Student: The target is a HIT domain-containing protein: MENCIFCKIVKGELPSHKVYEDGNFLAFLSINPESPGHTVVIPKAHYRWVWNVPNAGEYFEIAKKIALALEKAFETDFILSKIIGEEVPHAHIWVYPGESPSQSFGESSKKDFVGNAEKIKRSIESRK

The starting minibinder is: SMSLEELYKLFLQKGDDLEEKKKILEQMVEYVKENPDPSIEDWEIIQEAFAQVNRLEEEEERKAQ

Modelled complex:
Amino acid sequence: MENCIFCKIVKGELPSHKVYEDGNFLAFLSINPESPGHTVVIPKAHYRWVWNVPNAGEYFEIAKKIALALEKAFETDFILSKIIGEEVPHAHIWVYPGESPSQSFGESSKKDFVGNAEKIKRSIESRK
Amino acid sequence: SMSLEELYKLFLQKGDDLEEKKKILEQMVEYVKENPDPSIEDWEIIQEAFAQVNRLEEEEERKAQ
């Protein structure tokens, strides 16, 4: 879809802080993060909804890989996920550290995109 | 030579004119290609412009059904 912001990110026409990429999927940091490391996982091909993605098992394994990387990178086992699609008409899954009264992150840490992307990539590389 | 904010002002002036908004959206994308480290404010502008175009596109598709 020509006017899809995620398709343009996949094509490299718009920049992103990528943390994972393979032949079918891309994961990159949200620019309006709920928490540090808030990641968006998308198929590279344009599907309107997550439920339209034909290799859904593989897609959810990637989302899980991101969740586990976030646990290590941000030292928490409280990872949230949402499936949404109202504003950007391209299938995407949010994966992000949860916050609670007993667990919070510094305000400036949410938007340290370079540092957060490096932590996540390092966590992915170190997992076996 | 127009800034992203100047392009967005023109974009907003088009109201519900989908075809004119698409033309300006392409200029906004070209701006980002030439200036590849957009600020958070620039990203908010770009995301909103895409969202408006996508809403108008979906409305046109519904009317055509």

Tutor: Every structure and outcome here reflects how a prediction model sees the interface, not a laboratory measurement.

Student: With the starting design as our template, what do V29->R and E44->F do?

Tutor: Predicted affinity decreases sharply. In the template, V29 on helix 2 rests against target K8, while E44 on helix 3 has no steady partner. The mutant cannot be placed reliably. Arginine might repel that lysine, but either substitution could be responsible.

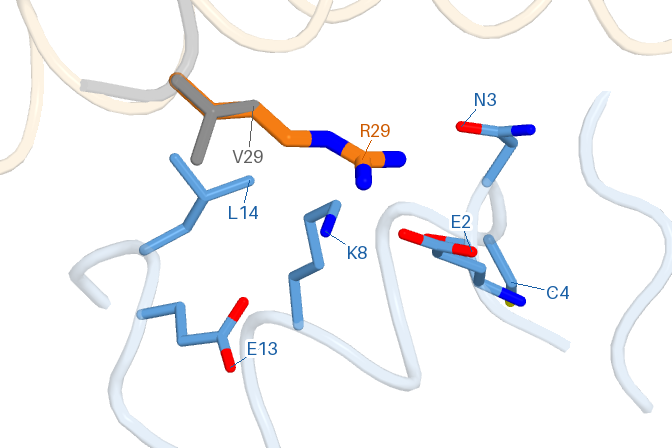
V29->R overlaid on the template's pose near target K8 and L14, with the old side chain gray, the new one orange and target residues blue. Each close-up shows one of several predicted models, with close polar atoms joined by dashes; the text counts only contacts that most of the models share.

Student: What about K22->E, I40->V and E44->Q?

Tutor: This mutant scores above the template and replaces it. On helix 2, E22 hydrogen-bonds to target N3, which lysine only grazes. On helix 3, V40 keeps target F113 but loses K111, and Q44 brushes target N32. The new hydrogen bond may help, though no substitution is isolated.

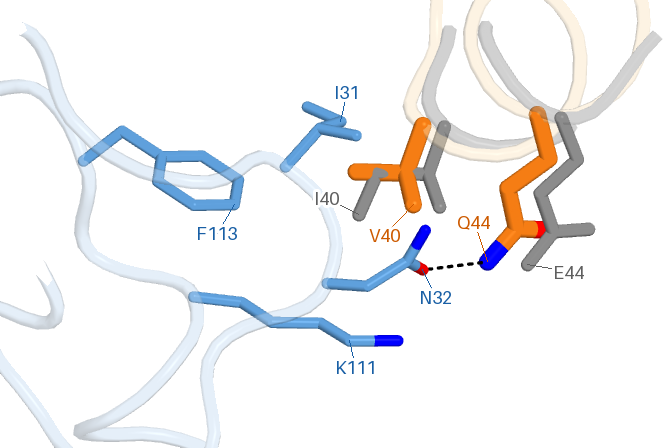
I40->V and E44->Q beside target I31, N32, K111 and F113.

Student: And W43->L alone?

Tutor: Predicted affinity increases, so L43 joins the template. This helix 3 position gives up target L14 but retains P15 and I31. Binder Q44 now lies against target I31 and hydrogen-bonds to its backbone, suggesting that the smaller leucine lets its neighbor settle closer.

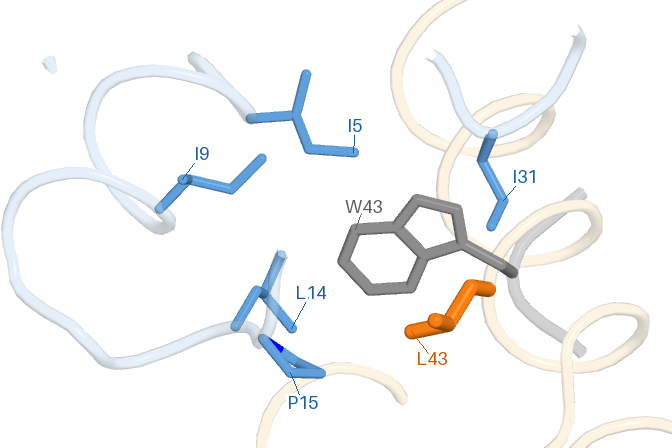
W43->L near target L14, P15 and I31.

Student: How do V32->I and A51->I fare?

Tutor: The mutant is more likely to bind, by the model, and becomes the template. I32 on helix 2 keeps valine's contacts with target L14 and P15. I51 on helix 3 presses against target E87, which alanine hardly reaches. Either larger side chain may fill space better.

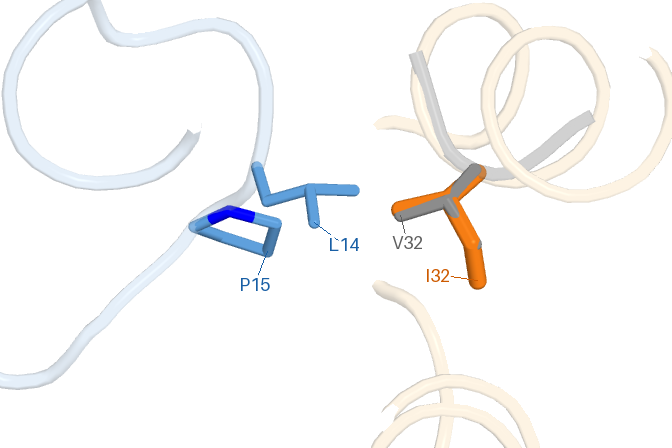
V32->I beside target L14 and P15.

Student: What happens with E22->F, L43->V and E58->M?

Tutor: The mutant scores far below the template. F22 touches target N3 without the hydrogen bond, V43 loses target P15, and M58 on helix 3 cannot form glutamate's salt bridge with target R48. Binder N54 also switches from the backbone of target N3 to that of E86 and E87, hinting at a shifted helix.

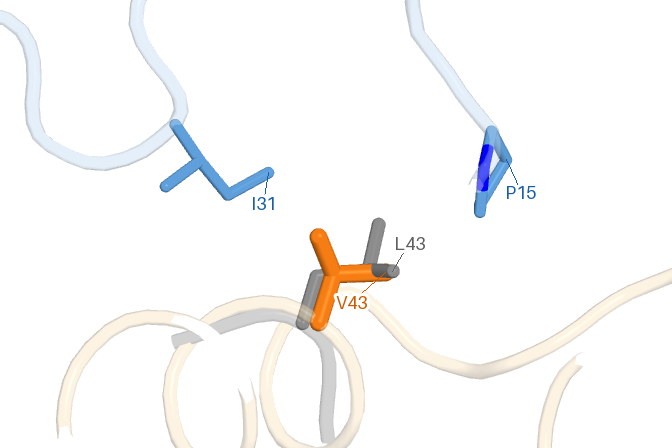
L43->V beside target P15 and I31.

Student: And L25->F, V29->L and I51->V?

Tutor: There is a large decrease in predicted affinity. On helix 2, F25 and L29 make fuller contacts, with target N3 and K8 respectively, and V51 still meets target E87. However, binder E22, K33 and F50 lose their respective links to target N3, E13 and L14. Extra bulk may push helix 2 out of position.

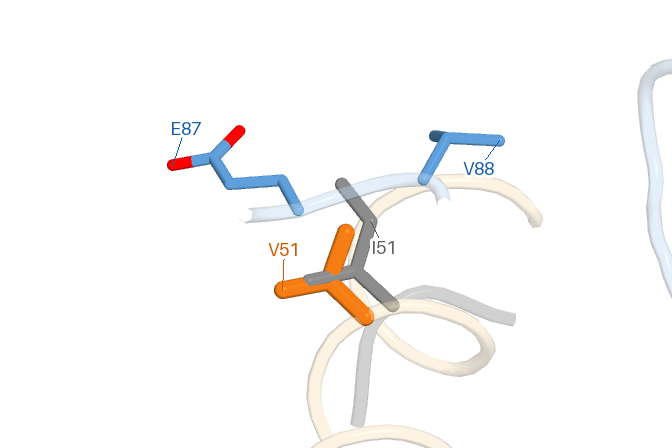
I51->V near target E87 and V88.

Student: What do I32->M and E57->Q give?

Tutor: A design less likely to bind, by the model. M32 holds target L14 but lets go of P15. Q57 on helix 3 only skims target N3, where glutamate makes a hydrogen bond. Either loss could matter.

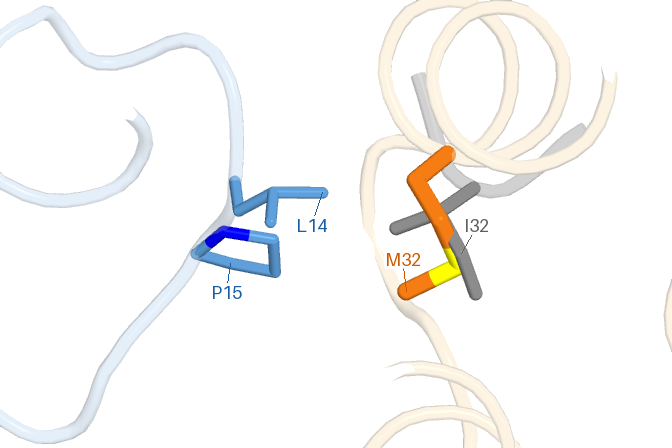
I32->M beside target L14 and P15.

Student: How about Q44->R, I46->F and I51->D, all on helix 3?

Tutor: Predicted affinity decreases greatly, and no dependable arrangement emerges. In the template, Q44 hydrogen-bonds to target I31 and N32, I46 grazes target L14, and I51 leans on target E87. Aspartate beside that glutamate could be repulsive, though the other substitutions may contribute.

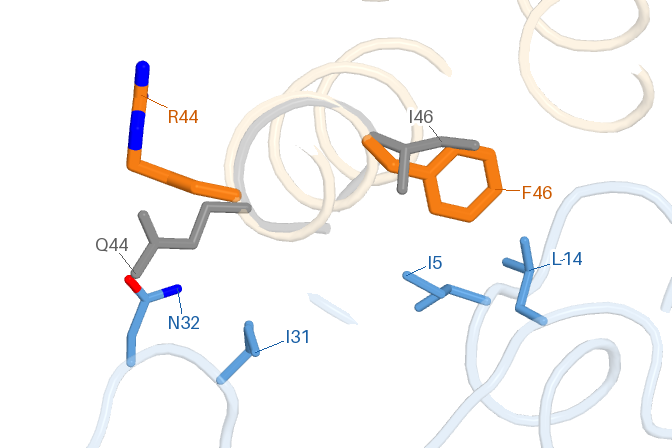
Q44->R and I46->F overlaid on the template's pose near target I5, L14, I31 and N32.

Student: What about V40->S with L43->W?

Tutor: That pair scores far below the template. Small, polar serine loses valine's contacts with target I31 and F113. W43 still meets target P15 and I31, but binder Q44 loses its hydrogen bonds. New polar contacts elsewhere, including binder E26 with target K8, apparently cannot compensate.

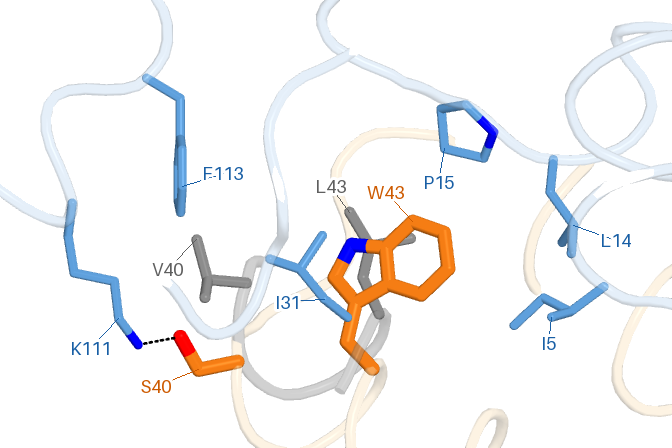
L43->W and V40->S near target P15, I31, K111 and F113.

Student: And K33->E with F50->V?

Tutor: By the model, binding is much less likely, and the binder's placement is uncertain. The template's F50, on helix 3, nestles among target N3, C4, I5, K8 and L14, a space valine probably cannot fill. K33 on helix 2 lies against target E13, so reversing its charge could also hurt.

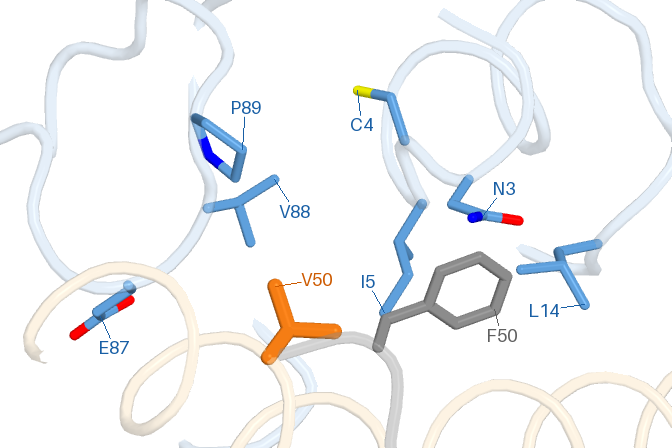
F50->V near target N3, C4, I5 and L14.

Student: What comes of F50->E, V53->H and E57->H?

Tutor: A steep decrease in predicted affinity. Of the ring's partners, E50 keeps only target I5, and a charge probably suits that largely nonpolar spot poorly. Farther along helix 3, neither histidine maintains the original contact with target N3.

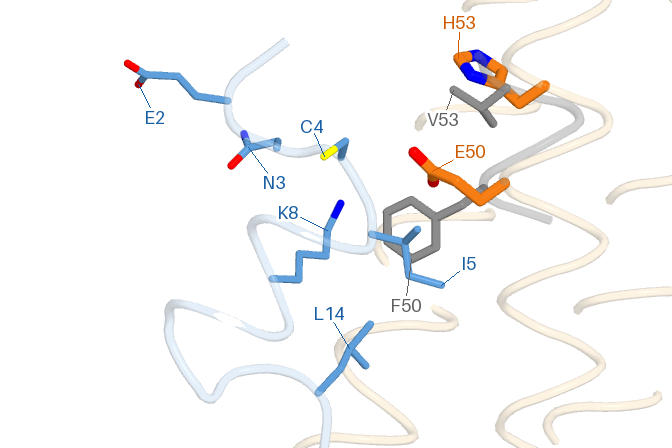
F50->E and V53->H near target N3, I5, K8 and L14.

Student: What does L25->Y do on its own?

Tutor: It scores far below the template. Leucine scarcely reaches target N3, whereas tyrosine hydrogen-bonds to its backbone and also touches target K8. Yet binder F50 loses target K8 and L14, and binder V40 loses target I31. Tyrosine seems to gain its contacts at the expense of more useful ones.

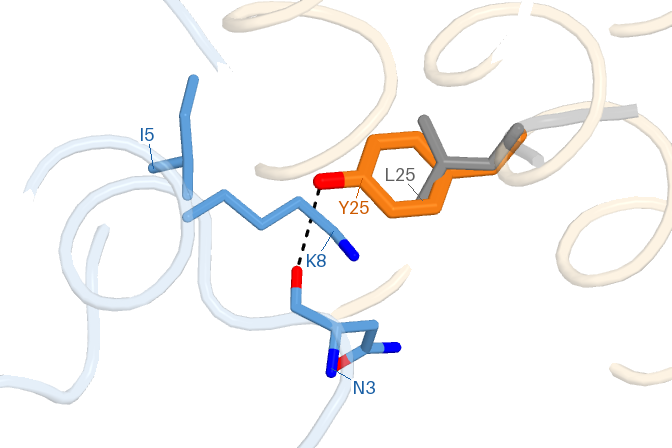
L25->Y beside target N3, I5 and K8.

Student: How do F50->W, I51->V and E58->D compare?

Tutor: The mutant is much less likely to bind, by the model. W50 keeps the ring's partners except target N3, which binder E22, V53 and N54 also release. V51 stays against target E87, while the shorter D58 loses target R48. The larger ring may disturb the fit, but its effect is not isolated.

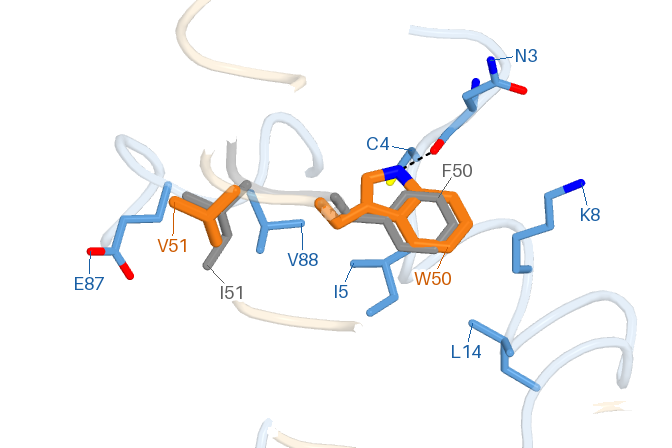
F50->W and I51->V near target N3, I5, L14 and E87.

Student: And E26->V with E57->H?

Tutor: Predicted affinity decreases. Position 26 on helix 2 has no steady partner either way. H57 preserves a hydrogen bond to target N3 but not the packing, and binder N54 loses its bond to that residue's backbone. A looser fit there is a plausible cause.

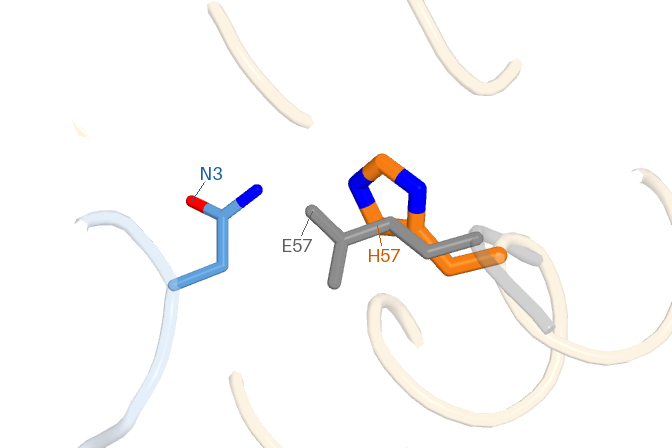
E57->H beside target N3.

Student: What about V40->W and F50->Q?

Tutor: This mutant scores far below the template, with no trustworthy placement. Tryptophan may crowd target I31 and F113 where valine fits, while polar glutamine replaces the ring lying against target I5 and L14.

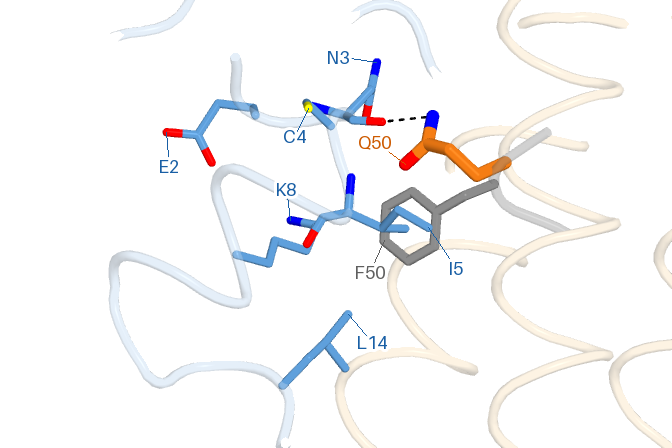
F50->Q near target N3, C4, I5, K8 and L14.

Student: And E26->I, L43->A and E57->M?

Tutor: Binding becomes far less likely, by the model, which settles on no clear arrangement. E26 has no steady contact to lose. Alanine is probably too short for leucine's partners, target P15 and I31, and methionine cannot reproduce glutamate's hydrogen bond to target N3.

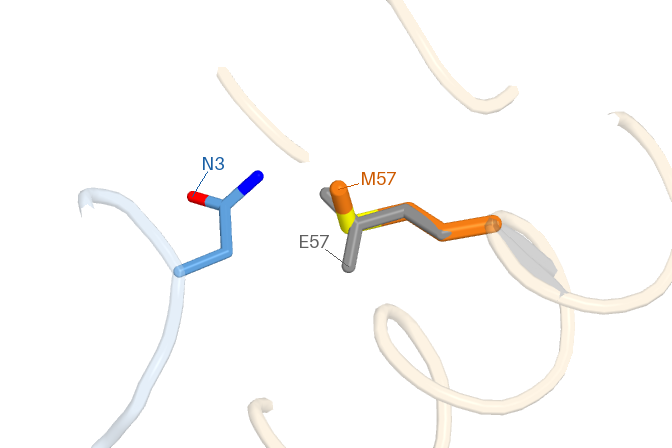
E57->M overlaid on the template's pose beside target N3.

Student: What if E22->K and L43->W restore the starting residues?

Tutor: Predicted affinity decreases markedly. K22 forfeits the hydrogen bond to target N3. W43 regains target L14, but binder Q44 loses its hold on target I31, again suggesting that tryptophan keeps its neighbor away.

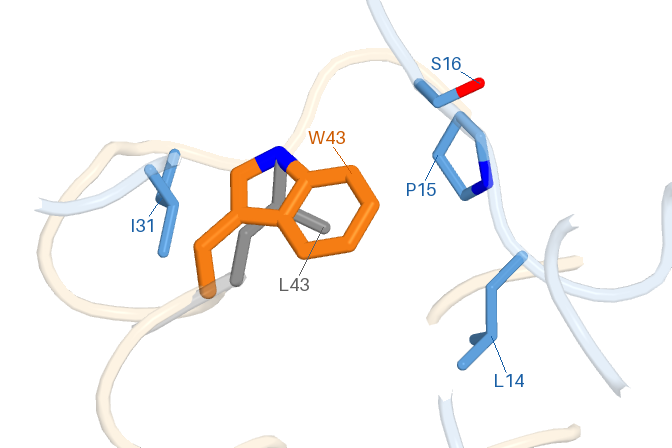
L43->W near target L14, P15, S16 and I31.

Student: How about D37->N, L43->M and E58->A?

Tutor: The mutant scores about level with the template, which stays unchanged. Loop position 37 has no steady partner before or after. M43 covers target P15 and I31 as leucine does. A58 loses the salt bridge to target R48, so that pairing appears dispensable here.

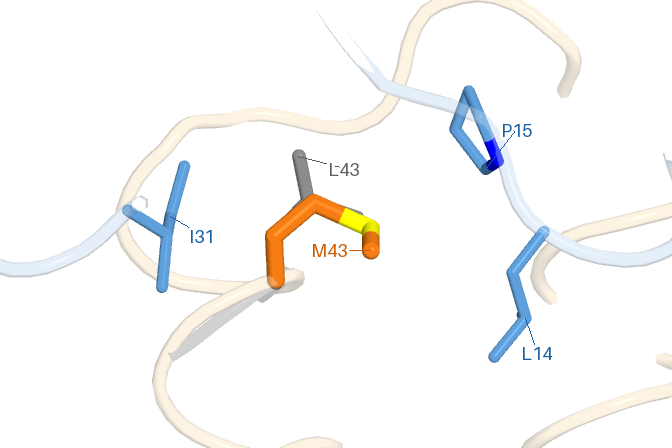
L43->M beside target L14, P15 and I31.

Student: Which design comes out best overall?

Tutor: The template carrying K22->E, V32->I, I40->V, W43->L, E44->Q and A51->I. It scores far above the start, and its interface is confidently predicted: SMSLEELYKLFLQKGDDLEEKEKILEQMVEYIKENPDPSVEDLQIIQEAFIQVNRLEEEEERKAQ

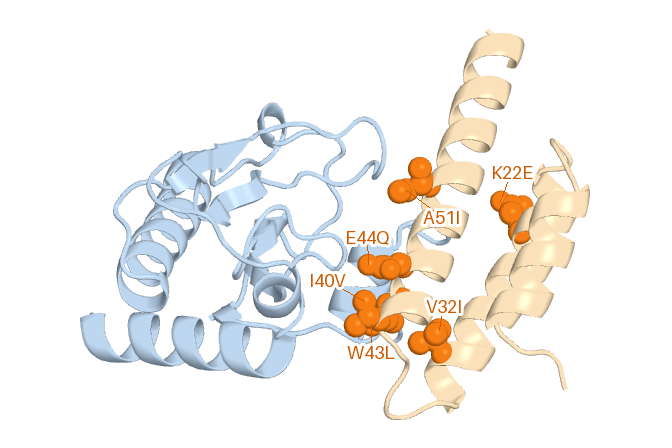
The final complex, with the target pale blue, the binder pale orange and side chains that differ from the start as orange spheres.

Student: So what does this target want from a binder?

Tutor: The predictions favor nonpolar side chains of well-matched size: F50 among target N3, C4, I5, K8 and L14; I32 on target L14 and P15; leucine or methionine at 43 on target P15 and I31; V40 by target I31 and F113; and I51 against target E87. Around these, they favor hydrogen bonds from binder E22, N54 and E57 to target N3, and from binder Q44 to target I31 and N32.

They disfavor replacing binder F50, putting aromatic bulk at 25 or 43, shrinking 43 below leucine, and placing like charges beside target K8, E13 or E87. Most of these lessons rest on combined substitutions, so each position's share remains an inference.